# Side-chain replacements in a minibinder against a putative pterin-4-alpha-carbinolamine dehydratase

Target sequence: MTNNNSVKLKNIEIKKLVSHLNGWTLDQEYKAIIKSFVFKDFEEAFSWMISISSIAEEMNHHPEWKNVYNKVDVLLSTHDVLGLTKKDFLLAKLMDKEFEK

Starting binder sequence: SLEEEMLETIRALIRALVKMILGRRPPEFEGAAQQVRRDRLAEGRERIRAIGDELEKFDVIVDFYVKAKRELQALARQ

The target is a putative pterin-4-alpha-carbinolamine dehydratase from Alphaproteobacteria, and the 78-residue minibinder covers a largely helical site on it. The binder's first helix lies against target S51, S54, I55, E58 and M59. Its third helix runs from target L17 and H20 across K86, F89, L90, K93, L94, K97 and E98, a surface of hydrophobic side chains mixed with charged ones. All structures and binding outcomes described here are computed rather than measured.

## D to A at position 59

Replacing D with A at position 59 is expected to weaken binding. Binder D59, on the third helix, forms a salt bridge with target K93, which alanine cannot do. That loss is a likely cause, although the variant cannot be placed reliably on the target. The starting design is retained.

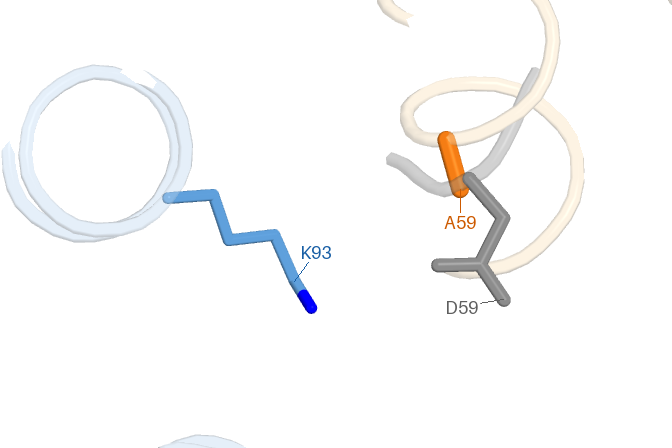
D to A at position 59 beside target K93, with the variant laid onto the earlier pose, the old side chain in gray, the new one in orange and the target residue in blue. In every panel, a dashed line is a polar contact in that particular model; some don't hold up in repeat predictions, and the text doesn't count them.

## K to R at position 19

With K to R at position 19, the modelled interface becomes neither stronger nor weaker. Both residues reach from the first helix to form a salt bridge with target E58, so either positive group appears to serve. The binder keeps K19.

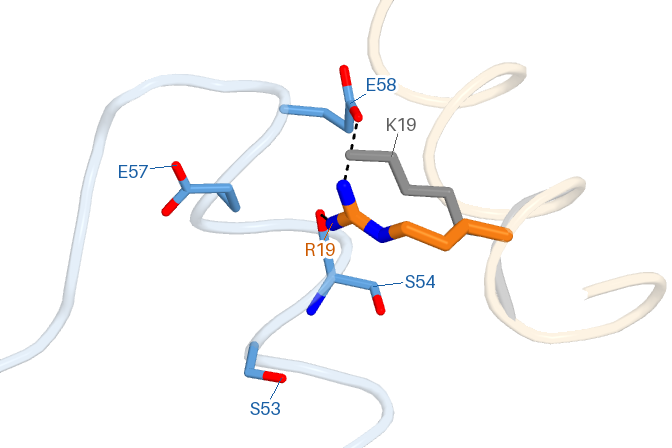
K to R at position 19, with target S53, S54, E57 and E58.

## D to L at position 53 and I to V at position 61

It would seem that D to L at position 53, together with I to V at position 61, lowers predicted affinity. Binder D53, in a loop, pairs with target K16, while I61 on the third helix rests against target L90. Leucine removes the charge and valine shortens the hydrophobic side chain. Either could be responsible, and the variant's pose is uncertain. Neither is kept.

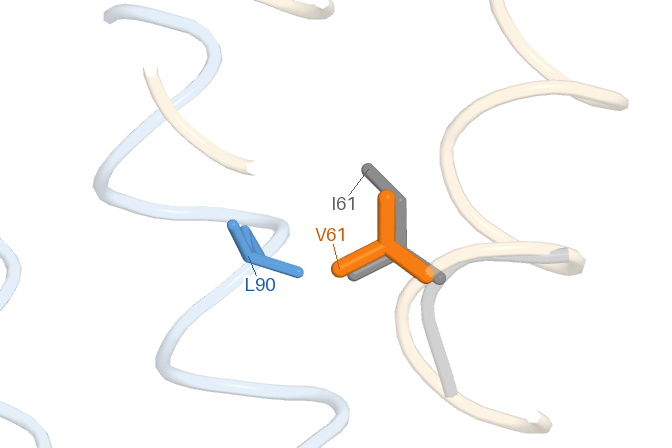
I to V at position 61, with target L90.

## F to L at position 58

Compared with the best design so far, F to L at position 58 is predicted to bind better. On the third helix, the phenylalanine touches target L17, K86, F89 and K93, whereas leucine retains only K93. Lost contacts do not explain a gain, but a smaller hydrophobic side chain may let the helix settle more comfortably. L58 is carried forward.

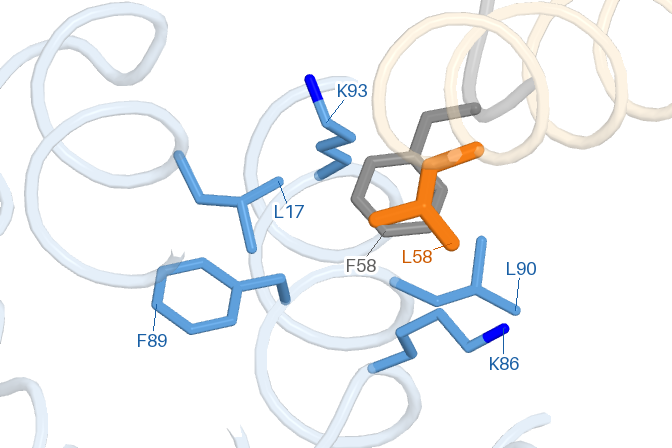
F to L at position 58, with target L17, K86, F89, L90 and K93.

## D to A at position 53

Replacing D with A at position 53 is expected to weaken binding greatly. Alanine cannot maintain the loop's salt bridge to target K16, and no dependable pose emerges. This round isolates position 53 and suggests that its aspartate matters, as the earlier leucine variant hints. The binder keeps D53.

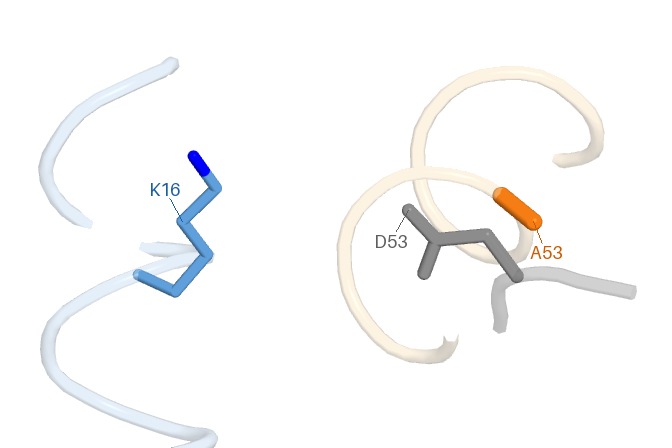
D to A at position 53, with target K16.

## E to L at position 8 and A to V at position 16

Under E to L at position 8 and A to V at position 16, the computed interface becomes far weaker. Both lie on the first helix, where E8 only grazes target M1 and A16 sits against target S54, I55 and E58. Branched valine may crowd a space suited to alanine, but the new pose is unreliable and the effects cannot be separated. Both replacements are dropped.

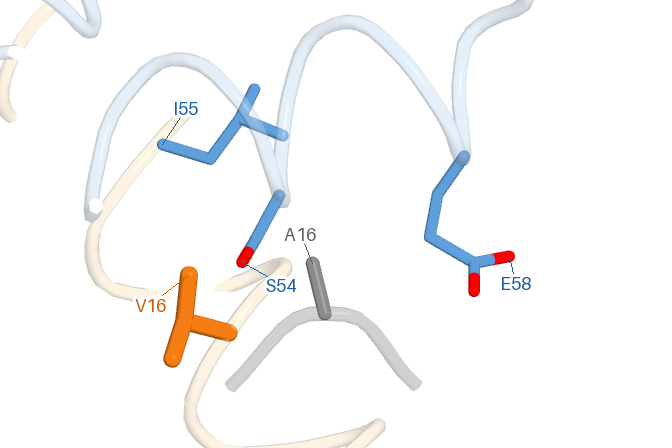
A to V at position 16, laid onto the earlier pose, with target S54, I55 and E58.

## L to N at position 55

L to N at position 55 appears to leave predicted affinity higher. In the best design so far, this third-helix leucine lies against target K16 and L17. Asparagine contacts target L17 and H20 and forms hydrogen bonds with H20 and K93, so its amide probably suits these polar neighbours. Binder L58 also gains contact with target F89. N55 is carried forward.

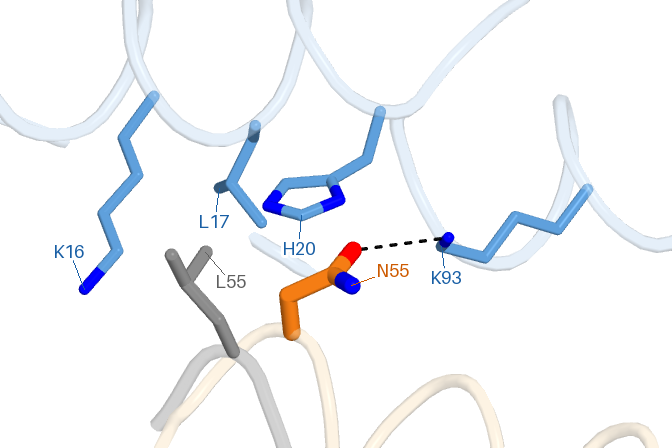
L to N at position 55, with target K16, L17, H20 and K93.

## A to I at position 33 and I to A at position 51

Against the best design so far, A to I at position 33 with I to A at position 51 gives better predicted binding. Position 33 is on the second helix and position 51 in a loop, and neither touches the target consistently before or after. The contacts do not explain the gain, and neither replacement can be credited alone. Both are kept.

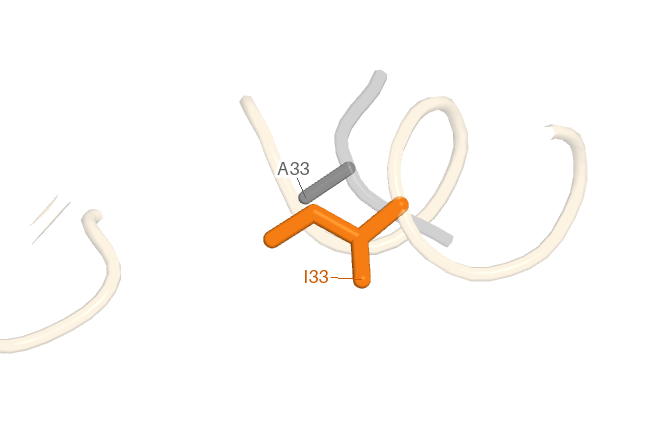
A to I at position 33, with no target residue near enough to draw.

## D to N at position 59

D to N at position 59 is expected to leave binding about as it is. The salt bridge to target K93 becomes a hydrogen bond. Given the poorer result with alanine, a polar partner for that lysine seems to matter more than a full charge. The binder retains D59.

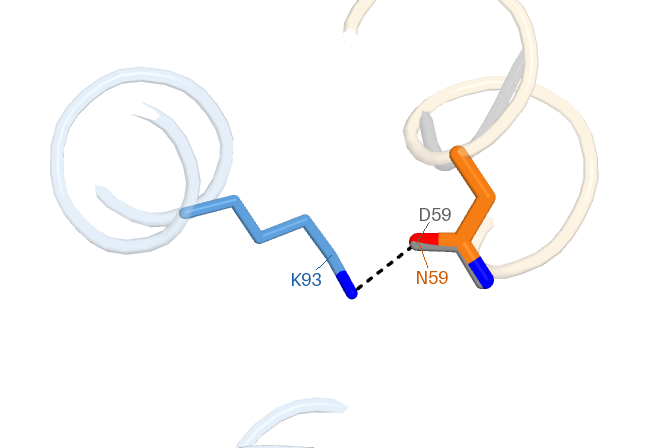
D to N at position 59, with target K93.

## V to D at position 66

With V to D at position 66, the modelled interface stays about as strong. Both side chains lean from the third helix onto target K97, and aspartate forms no salt bridge despite its complementary charge. V66 remains in the binder.

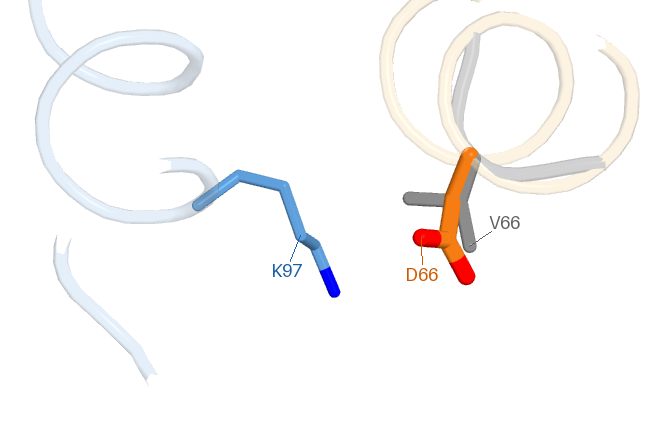
V to D at position 66, with target K97.

## E to L at position 54

It would seem that E to L at position 54 raises predicted affinity. Near the start of the third helix, glutamate touches target K86 and forms a salt bridge with it. Leucine gives up the bridge but stays against K86 and reaches target L17, and this hydrophobic packing may outweigh the loss. Elsewhere, binder L2 now contacts target K86, binder E5 takes over the salt bridge, and binder N55 regains a lapsed contact with target L17. L54 is carried forward.

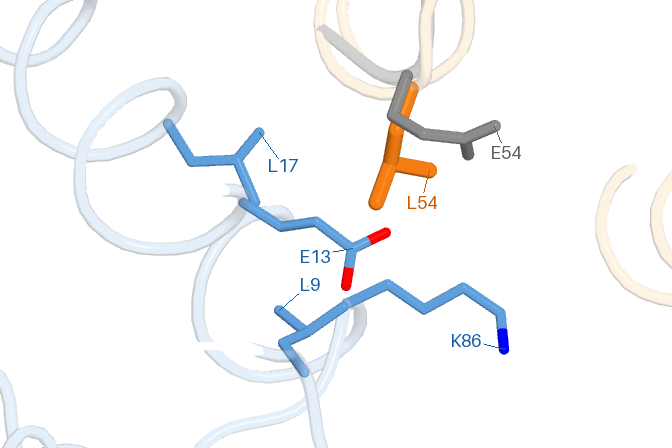
E to L at position 54, with target L9, E13, L17 and K86.

## P to A at position 26

Relative to the best design so far, P to A at position 26 is computed to bind better. Neither residue has a lasting contact with the target, so the interface offers no explanation. Alanine generally favors helices more than proline does and might steady the second helix. A26 is kept.

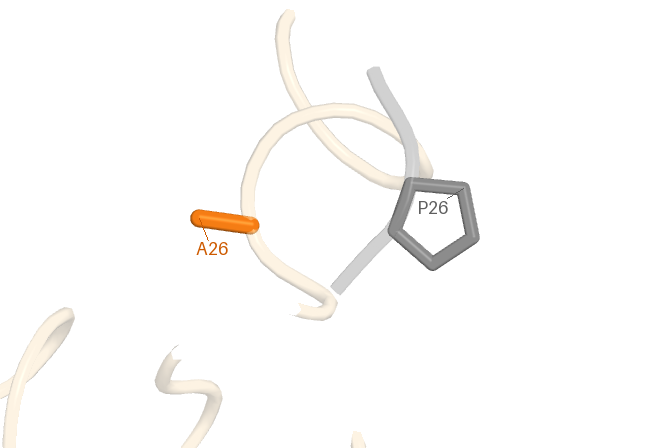
P to A at position 26, with the old binder laid onto the new pose and no target residue near enough to draw.

## R to Q at position 47

R to Q at position 47 is expected to leave binding essentially unchanged. This second-helix position does not engage the target steadily with either residue, which may be why its charge matters little. The binder keeps R47.

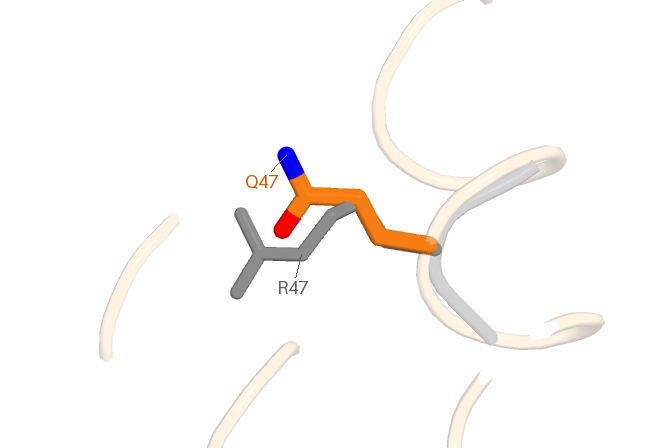
R to Q at position 47, with no target residue close enough to show.

## L to R at position 58

Under L to R at position 58, the predicted interface becomes far weaker. Leucine rests against target F89 and K93. Arginine would bring a long, positive side chain to a hydrophobic patch flanked by lysines, a plausible mismatch, although the variant has no trustworthy pose. L58 stays.

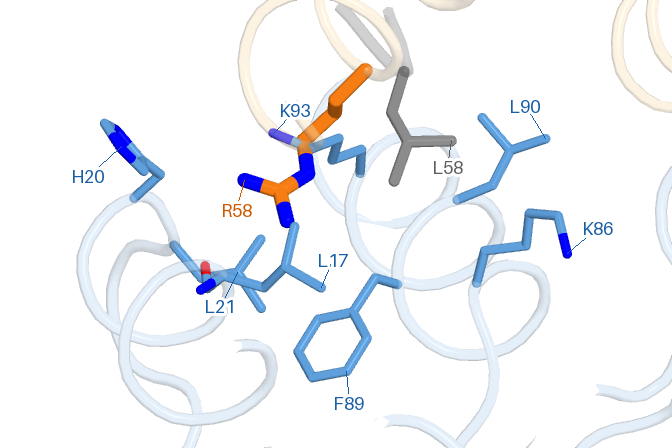
L to R at position 58, laid onto the earlier pose, with target L17, H20, L21, K86, F89, L90 and K93.

## V to L at position 66

V to L at position 66 seems to leave predicted affinity where it was. Leucine contacts target K97, as valine and aspartate do, suggesting a position tolerant of both size and polarity. V66 is retained.

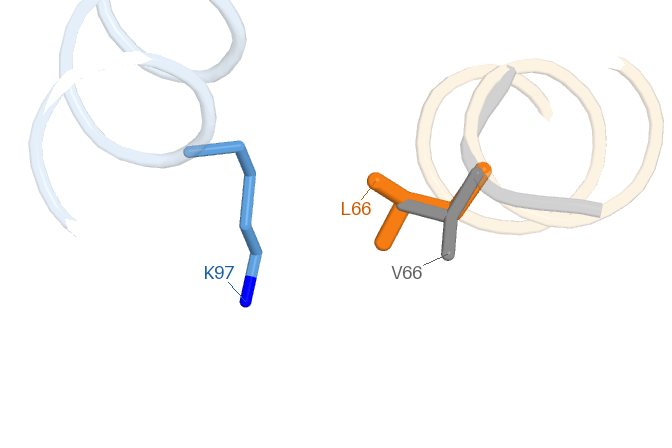
V to L at position 66, with target K97.

## L to W at position 58

Set against the best design so far, L to W at position 58 is predicted to bind worse. Tryptophan keeps the contacts with target F89 and K93, adds K86 and L90, and forms a hydrogen bond to the K86 backbone. Binder N55, however, loses contact with target L17. As with phenylalanine, a bulky ring may touch more of the target while seating the helix less well. L58 is kept.

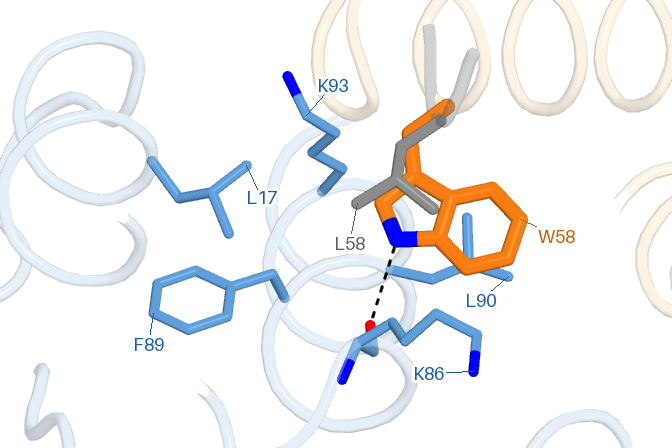
L to W at position 58, with target L17, K86, F89, L90 and K93.

## The best design and what the target wants

The best design overall combines F to L at position 58, L to N at 55, A to I at 33, I to A at 51, E to L at 54 and P to A at 26. It is predicted to bind far better than the start, and its interface is modelled with confidence.

Final binder sequence: SLEEEMLETIRALIRALVKMILGRRAPEFEGAIQQVRRDRLAEGRERIRAAGDLNEKLDVIVDFYVKAKRELQALARQ

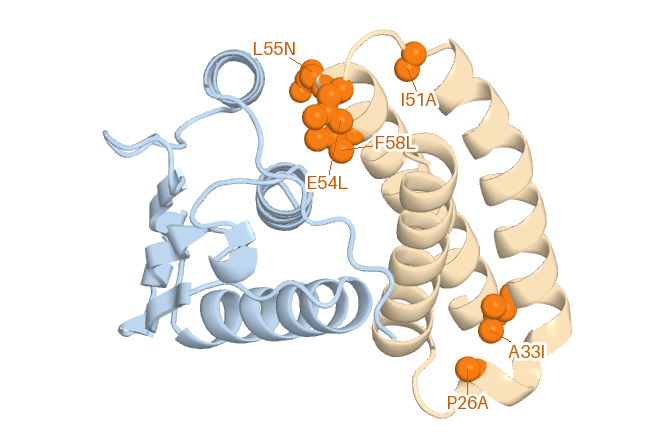
The final complex, with the target in pale blue, the binder in pale orange and the side chains that differ from the start as orange spheres.

The predictions favor medium-sized hydrophobic side chains interspersed with polar partners for the target's lysines. On the binder's third helix, this means leucine at 54 against target L17 and K86, and leucine at 58 against target F89 and K93. Asparagine at 55 and aspartate or asparagine at 59 engage target K93, while aspartate at loop position 53 pairs with target K16. Binder I61, V62, Y65 and K69 extend this face, although none is varied alone.

On the first helix, binder R15 and either lysine or arginine at 19 pair with target E58, while binder A12, L13, A16 and M20 supply packing. Positions 47 and 66 tolerate the replacements tried, and positions away from the interface can still matter. The predictions disfavor aromatic rings or arginine at 58, alanine at 53 or 59, leucine at 53 combined with valine at 61, and leucine at 8 combined with valine at 16.